# Side-chain substitutions in a minibinder for ribulose-phosphate 3-epimerase

The target, ribulose-phosphate 3-epimerase from Planctomycetota: MNRILAGLRNATPIIAPSLLAADFGNLEREIRRLEEAGARVLHLDVMDGHFVPNLSFGLPVIEAVRRLTELTLDVHLMIDNPSRHLAAFRRAGADLITVHIEATQDPVGLLSQIRALGAGAGISLNPPTPVVAVERCLDYCDLVLTMSVMPGFGGQEFQPAALDKLRWLRSAVRPETLLSVDGGVNPKTIGACAEAGADLFVVGTALLGHPDYTRRIAELTSLAKVGGTVRV

The starting minibinder, 79 residues long: SIAEDWDEAYYKFGGPAINKLYVVAYSGSEEKVRKAARKYPEEDIEKVIRVLKSGNPNVRKPGEILEKFYEKYREEARN

Predicted starting complex, target first:
Amino acid sequence: MNRILAGLRNATPIIAPSLLAADFGNLEREIRRLEEAGARVLHLDVMDGHFVPNLSFGLPVIEAVRRLTELTLDVHLMIDNPSRHLAAFRRAGADLITVHIEATQDPVGLLSQIRALGAGAGISLNPPTPVVAVERCLDYCDLVLTMSVMPGFGGQEFQPAALDKLRWLRSAVRPETLLSVDGGVNPKTIGACAEAGADLFVVGTALLGHPDYTRRIAELTSLAKVGGTVRV
Amino acid sequence: SIAEDWDEAYYKFGGPAINKLYVVAYSGSEEKVRKAARKYPEEDIEKVIRVLKSGNPNVRKPGEILEKFYEKYREEARN
Repeated sequence: MNRILAGLRNATPIIAPSLLAADFGNLEREIRRLEEAGARVLHLDVMDGHFVPNLSFGLPVIEAVRRLTELTLDVHLMIDNPSRHLAAFRRAGADLITVHIEATQDPVGLLSQIRALGAGAGISLNPPTPVVAVERCLDYCDLVLTMSVMPGFGGQEFQPAALDKLRWLRSAVRPETLLSVDGGVNPKTIGACAEAGADLFVVGTALLGHPDYTRRIAELTSLAKVGGTVRV
Repeated sequence: SIAEDWDEAYYKFGGPAINKLYVVAYSGSEEKVRKAARKYPEEDIEKVIRVLKSGNPNVRKPGEILEKFYEKYREEARN
């Protein structure tokens, strides 16, 4: 796991395509297109209909994706009682496992379980949750994921308050801790996210709805690099 | 402070209950607010309202909707 995390840190800024926006009728083709486009990380959103008001996919899809690719699997658990499922997601092929601060009473214990399984441990917070809520668990995180929209609801724009959270996190975490952002990330918003301190950019329809994955990943990466160079 | 209100709700409820109230607020549904009002203590709903209303406009609007329907529920319960 340390080698995977070190590799990711050396490759930032990283575009992580969200497979939630992929054509599930042609999933193998989608993965091949993303590999050819230079993707290093695939983001996998798991929604249980209880933590969020929508359903996505679970273990069979993760297992299928693992068989299809050697890319890093960044699994984002939007589920109640995540501790019950960590071992199964790790066995299915998850390299990074991110859980929500809002899904647990014991975030340190939950993050420690993820690390003990040999996965990279992530914590996430929803837009209404103040960023200081994760302060006491930061030393147990390899990744912090800032949500810039409320998951499970449609029609939401990128929330600029995510930028303030990213700035706070960048100063509070160790340099090696990855900062990720998810929700409304596109050519218009990615530069500001990078300027605020984001390293890993989860992109859905802005990438997977574009006819040329190679061109769009290159464009997004360039915009993130420019944003990062003005970061103080 | 908002951080104190969040921490107090977190220790009393746990994260899952707070997130359920977030989802109720974002739904904009009076029916869901009424259901939550029967399930959760008044003090804890009020803390989540304060957390939501402290945020930017996109977070504050769901909080205002939750507060509006919750106050209506409370007024009816007094009568």

The site consists largely of target loops. Binder helix 2 runs from target Glu102 and Ala103, past His50, Phe51 and Pro53, to a hydrophobic patch formed by Pro128, Met150 and Phe153. Binder helix 1 meets the target around Thr104 and Pro130, while the loop between binder helices 4 and 5 reaches target Ala161.

All structures and binding effects here are computed predictions, with no experimental measurements behind them. Each design is made from, and compared with, the best design so far, called the template.

## Helix 2 and the target loops

Q: Is complex formation with the target favoured or disfavoured by N19E/Y26M?

A: Strongly disfavoured, the prediction says. Binder Asn19 packs against target Phe51 and Glu102 and hydrogen-bonds to Asn126 and the Phe51 backbone, while binder Tyr26 covers the hydrophobic patch. The design has no reliable bound structure. A carboxylate beside target Glu102 may be repelled, and methionine lacks tyrosine's flat ring, but the two effects cannot be separated.

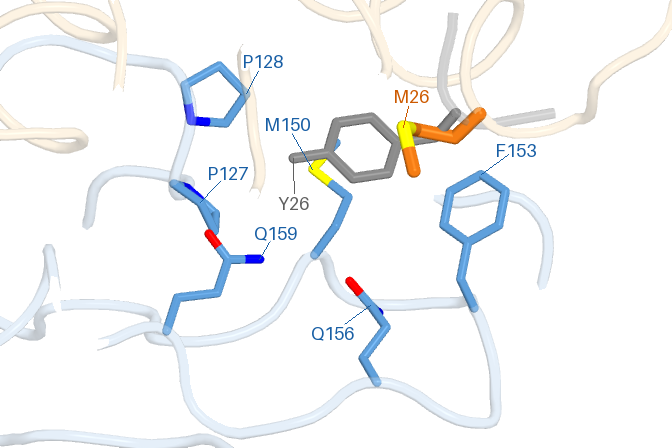
Y26M laid onto the template's pose near target Pro128, Met150 and Phe153, with the old side chain gray, the new one orange and target residues blue. The close-ups each come from a single predicted structure, whose polar contacts are dashed; only those that persist from model to model count as bonds in the text.

Q: After G15R/P16M, how well does this binder bind?

A: Far less well than before, by prediction. Binder Gly15 only grazes target Ile101, Glu102, Thr104 and Gln105, and binder Pro16 rests on target Ala103. The design cannot be placed with confidence. Arginine may not fit where glycine sits, although methionine could also contribute.

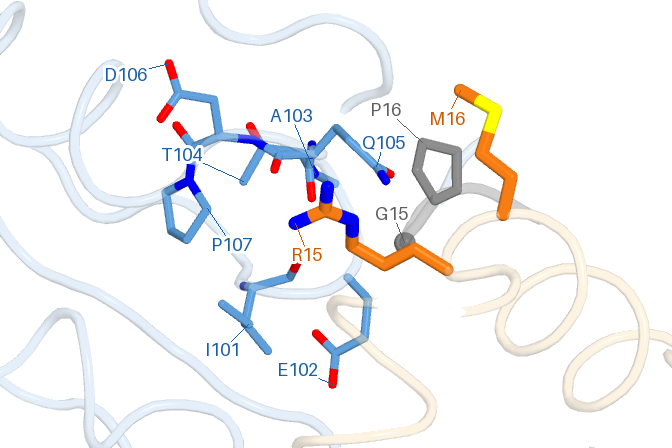
G15R/P16M laid onto the template's pose, beside target Ile101 through Pro107.

Q: Does V23E/Y26A weaken or strengthen binding to the target?

A: It greatly weakens predicted binding. In the template, binder Val23 lies against target Pro53 and binder Tyr26 against the hydrophobic patch. No convincing complex emerges, plausibly because one nonpolar contact receives a charge while the other loses most of its surface.

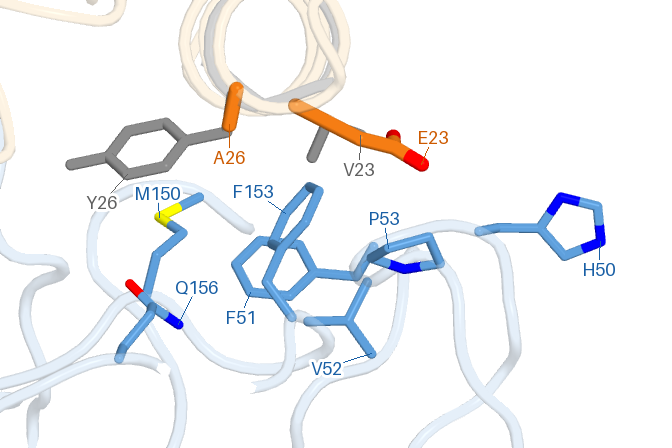
V23E/Y26A laid onto the template's pose, with target Phe51, Pro53, Met150 and Phe153.

## The binder loop and the flanking helices

Q: In which direction does N56M push binding?

A: Downward, in the model. Binder Asn56 sits against target Ala161, whereas Met56 makes no lasting contact with the target. A longer, nonpolar side chain seems poorly suited to this spot.

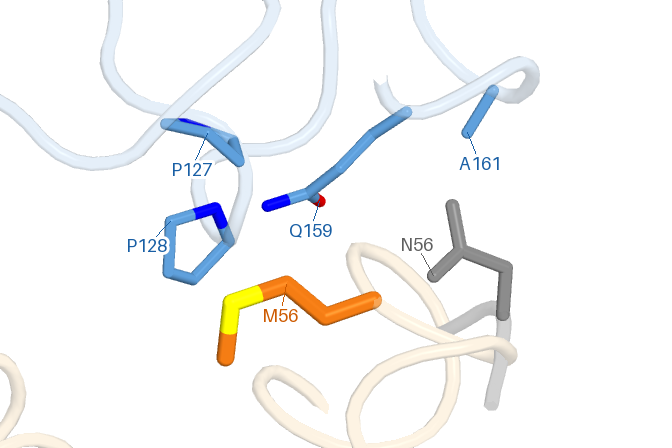
N56M with target Pro127, Pro128, Gln159 and Ala161.

Q: Is complex formation favoured or disfavoured by W6Q/G15Y?

A: It is predicted to be heavily disfavoured. Binder Trp6 spreads across target Thr129, Pro130 and Ala133, a surface glutamine is unlikely to cover as well. Tyrosine at binder position 15 also adds bulk where glycine skims the target. With no dependable bound structure, either explanation remains possible.

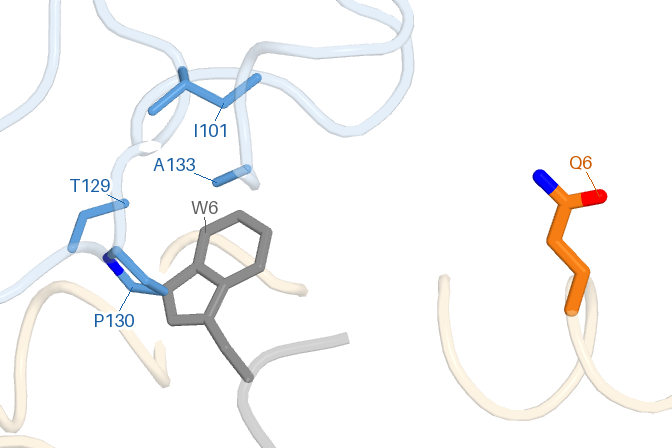
W6Q laid onto the template's pose, near target Thr129, Pro130 and Ala133.

Q: After Y26W/N58R, how well does this binder bind?

A: Probably about as well as before, as computed. Binder Trp26 keeps tyrosine's contacts with the hydrophobic patch and adds a hydrogen bond to target Gln156. Binder Arg58 still touches target Gln159 and now packs against Glu157, forming a salt bridge. The added contacts bring no clear gain, perhaps because exposed polar groups are already well served by water. Neither substitution is kept.

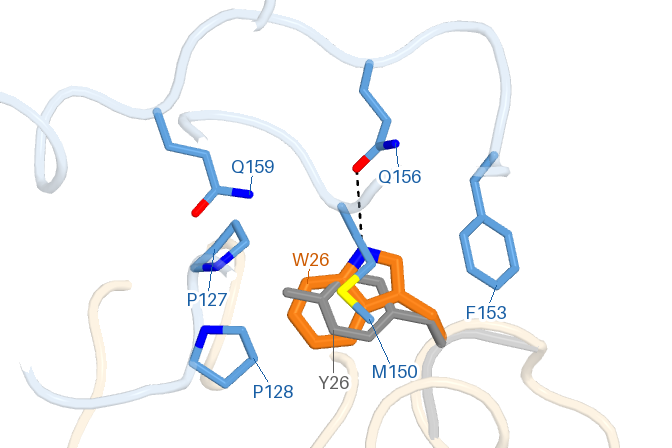
Y26W with target Pro128, Met150, Phe153 and Gln156.

Q: Does N56Q weaken or strengthen binding?

A: It weakens modelled binding sharply. Glutamine keeps the amide of binder Asn56, which touches target Ala161, but adds a methylene, and the binder no longer settles reliably on the target. Side-chain length appears to matter here, though the contacts do not explain so large a loss.

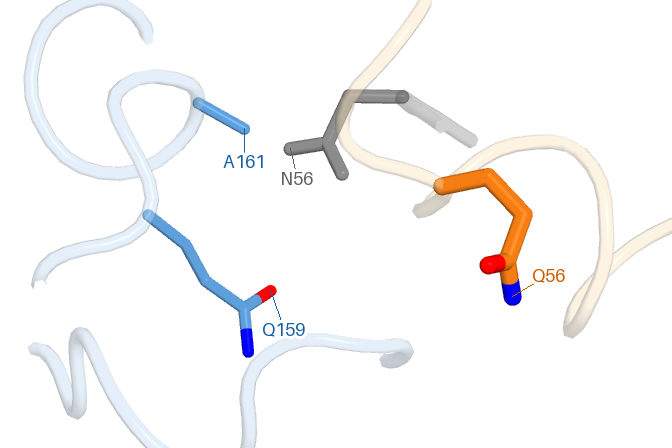
N56Q beside target Gln159 and Ala161.

Q: In which direction does Y10F/P16S push binding?

A: Steeply downward, by prediction. Binder Tyr10 packs against target Thr104 and hydrogen-bonds to its backbone, which phenylalanine's ring cannot do. Serine offers target Ala103 less nonpolar surface than binder Pro16 does. The design's placement is uncertain, and either loss could be responsible.

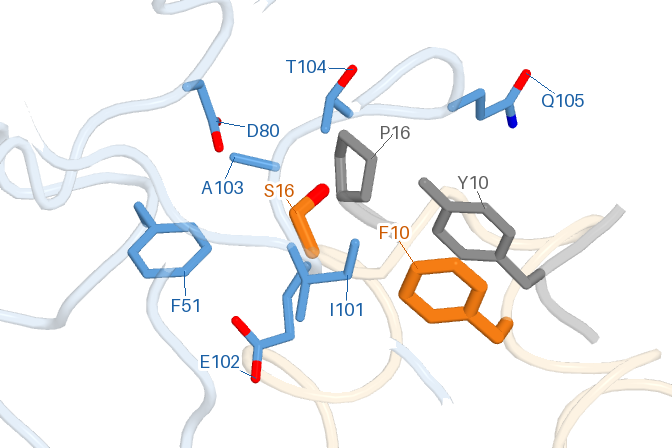
Y10F/P16S with target Ile101 through Gln105.

Q: Is complex formation favoured or disfavoured by N56D?

A: Strongly favoured, in the prediction. Binder Asp56 stays against target Ala161 and gains a hydrogen bond to its backbone, although binder Tyr10 loses its packing against target Thr104. Target Ala161 lies near the start of a helix, where a free backbone NH suits a carboxylate. Aspartate probably combines asparagine's short reach, which methionine and glutamine overshoot, with a stronger acceptor. This design becomes the template.

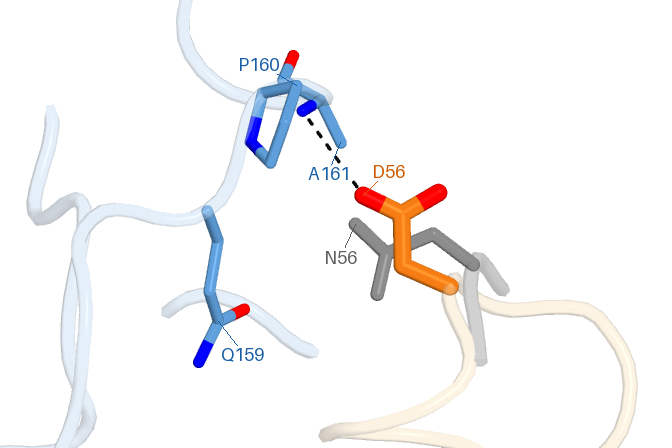
N56D with target Gln159, Pro160 and Ala161.

## The central helix and its surroundings

Q: After P16K/Y22F, how well does this binder bind?

A: Probably less well than before, the model suggests. Binder Lys16 trades proline's contact with target Ala103 for packing against Asp80, a hydrogen bond to Asn81 and a backbone-to-backbone bond with Glu102. Binder Phe22 keeps target Pro128 but loses Met150 and the hydrogen bond to Thr129. The losses may outweigh the gains, though this pair alone cannot show that.

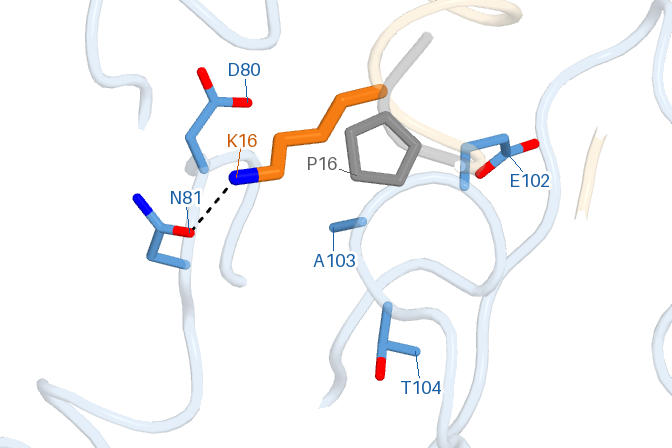
P16K near target Asp80, Asn81, Glu102 and Ala103.

Q: Does G14L/D56Y weaken or strengthen binding?

A: It is expected to weaken binding severely. Binder Gly14, in a loop, just brushes target Gln105, and binder Asp56 bonds to the backbone of target Ala161. No trustworthy pose results. Tyrosine removes the short acceptor, in keeping with the other results at position 56, but leucine could also strain a turn that relies on glycine.

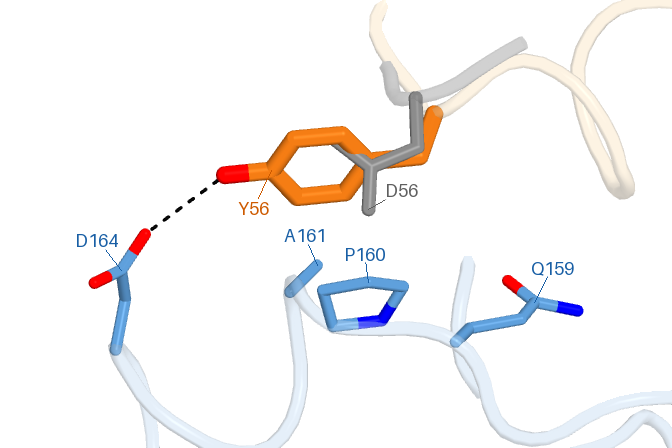
D56Y with target Gln159, Pro160, Ala161 and Asp164.

Q: In which direction does N19V/K20E push binding?

A: Far downward, as computed. Valine cannot make the side-chain hydrogen bonds of binder Asn19 to target Phe51 and Asn126. Binder Lys20 donates a hydrogen bond to the backbone of target His50, and glutamate would both lose it and put negative charge near target Asp80. Both are plausible causes, but there is no reliable complex to inspect.

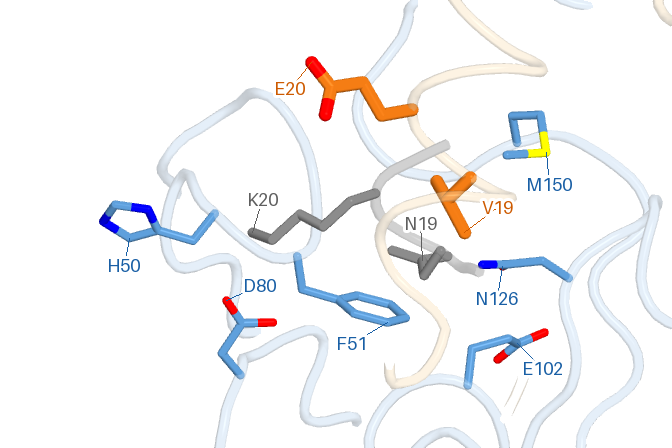
N19V/K20E with target His50, Phe51, Asp80 and Asn126.

Q: Is complex formation favoured or disfavoured by Y10L/P16N?

A: Strongly disfavoured, in the model. In this template, binder Tyr10 lies against target Ile101, bonds to the Thr104 backbone and uses its own backbone to bond to Gln105. Leucine lacks the ring and hydroxyl, while asparagine puts a polar group where binder Pro16 meets target Ala103. The binding pose is unresolved, so neither can be singled out.

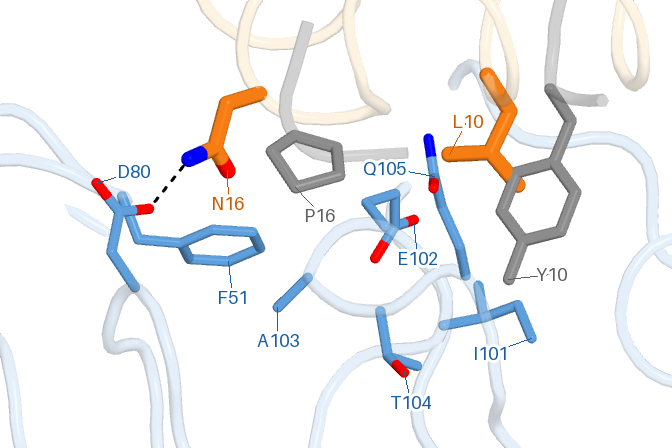
Y10L/P16N with target Phe51, Asp80 and Ile101 through Gln105.

Q: After Y22F alone, how well does this binder bind?

A: Less well than before, by prediction. Binder Phe22 again keeps target Pro128 while losing Met150 and the Thr129 hydrogen bond. A new contact between binder Ile2 and target Pro130 does not compensate. The hydroxyl probably both bonds and holds the ring in position, and its removal could be enough to explain the P16K/Y22F result.

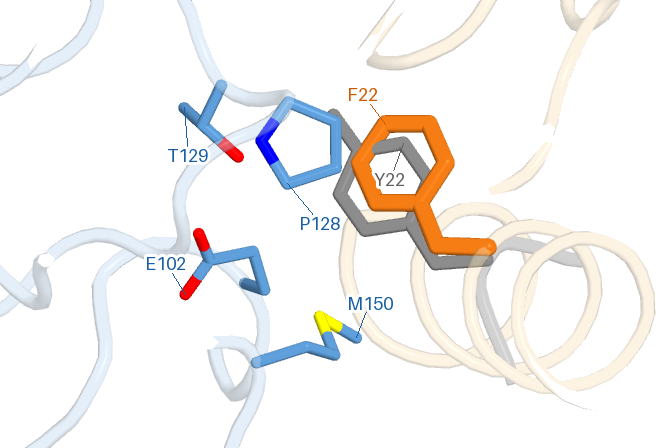
Y22F with target Glu102, Pro128, Thr129 and Met150.

Q: Does K20H/Y26S weaken or strengthen binding?

A: It weakens computed binding considerably. Histidine is shorter than binder Lys20 and mostly uncharged, so it may miss the backbone of target His50. Serine leaves little to cover the hydrophobic patch under binder Tyr26. The design finds no secure placement, like the other designs without a ring at position 26, although each of them also carries a second substitution.

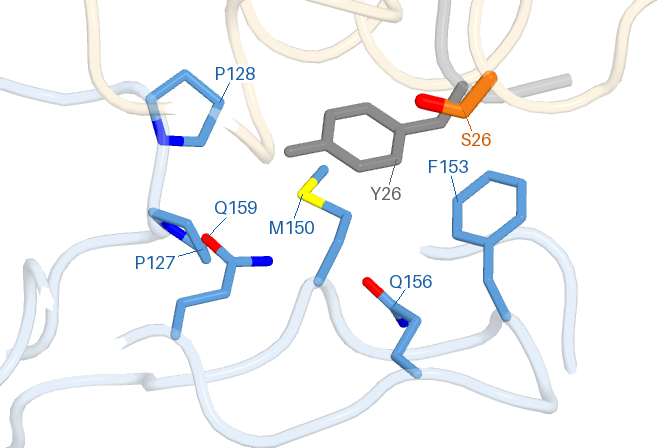
Y26S laid onto the template's pose, near target Pro128, Met150 and Phe153.

Q: In which direction does P16I push binding?

A: Sharply upward, in the prediction. Binder Pro16 packs only against target Ala103, whereas Ile16 also reaches target Phe51 and Asp80 and forms a backbone-to-backbone hydrogen bond with Glu102. Binder Tyr10 gains packing against target Gln105, and binder Tyr22 against target Asn126.

Replacing proline frees a backbone NH, but Lys16 makes a backbone bond with the same partner in a design that fares worse, so isoleucine's branched, nonpolar shape probably matters too. The other replacements at position 16 all come paired, leaving their own effects unknown. This design becomes the template, carrying P16I/N56D.

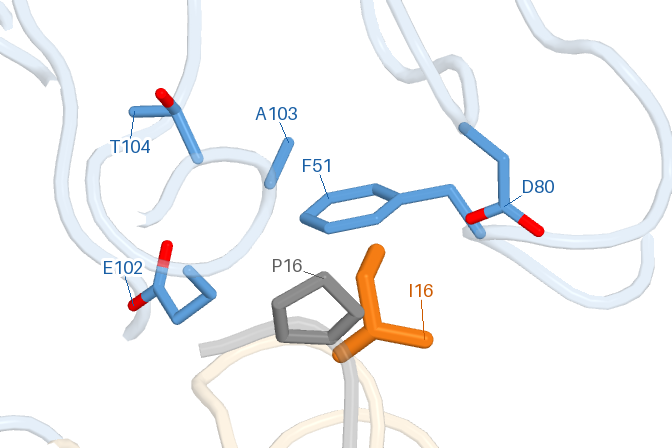
P16I with target Phe51, Asp80, Glu102 and Ala103.

Q: Is complex formation favoured or disfavoured by N19Q/D44L?

A: Favoured, as modelled. Binder Gln19 keeps asparagine's hydrogen bonds to target Asn126 and the Phe51 backbone and still packs against Phe51, but no longer against Glu102. Binder Tyr22 loses its contact with target Asn126, and binder position 44 has no consistent target contact as either aspartate or leucine. The contacts do not explain the gain, and neither substitution can take sole credit. Both join the template.

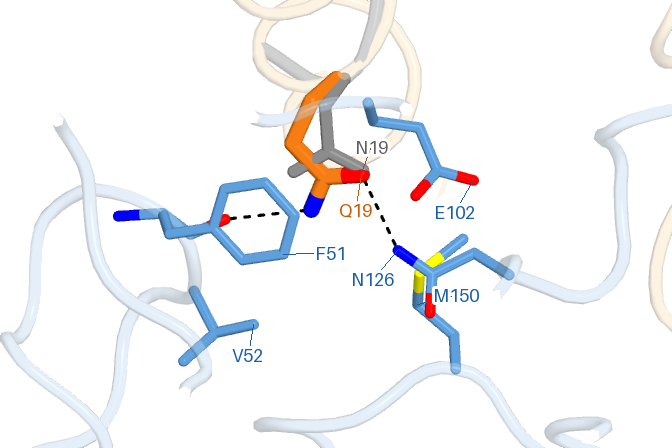
N19Q with target Phe51, Glu102 and Asn126.

Q: After I2N, how well does this binder bind?

A: About as well as before, the prediction suggests. Binder position 2 only skims target Pro130 with either side chain. Binder Ala3 gains a contact with target Pro130, and binder Trp6 a hydrogen bond to target Thr129, without clear benefit. The substitution is not kept.

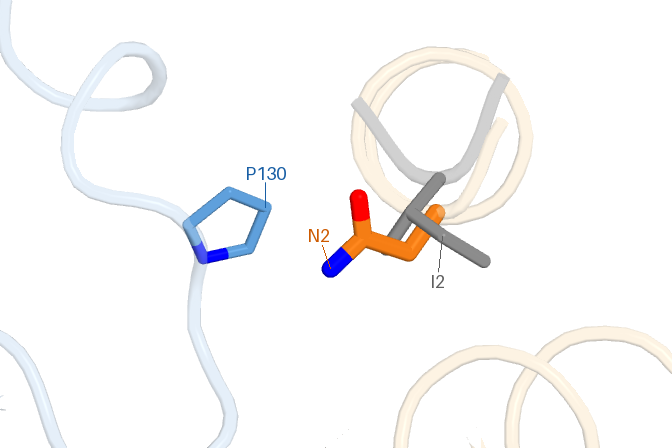
I2N beside target Pro130.

## The interface as a whole

The best design carries P16I/N19Q/D44L/N56D. It is predicted to bind far better than the starting design, and its interface is modelled with confidence.

Its sequence: SIAEDWDEAYYKFGGIAIQKLYVVAYSGSEEKVRKAARKYPEELIEKVIRVLKSGDPNVRKPGEILEKFYEKYREEARN

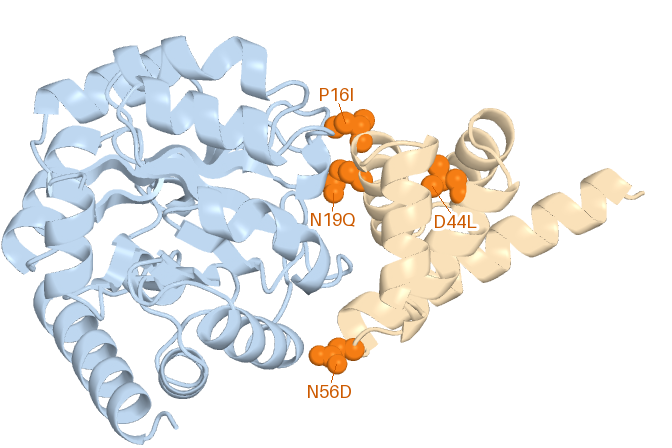
The whole final complex, with the target pale blue, the binder pale orange and the side chains of P16I/N19Q/D44L/N56D as orange spheres.

The predictions most clearly favour a branched, nonpolar side chain at binder position 16, among target Phe51, Asp80 and Ala103, and a short carboxylate at position 56, against the backbone of target Ala161. They also favour tyrosine at position 22, whose hydroxyl reaches target Thr129.

Paired substitutions give less certain support for an amide at binder position 19, bridging target Phe51 and Asn126, and lysine at 20, near target His50 and Asp80. The same holds for valine at 23 against target Pro53, a large aromatic ring at 26 over target Met150 and Phe153, and binder Trp6 and Tyr10 along helix 1.

The predictions argue against longer side chains at binder position 56 and against removing the hydroxyl at 22. More tentatively, they discourage bulk in place of binder Gly14 or Gly15, acidic residues at 19, 20 or 23, and small residues at 26. Extra polar contacts at the rim bring no evident predicted gain.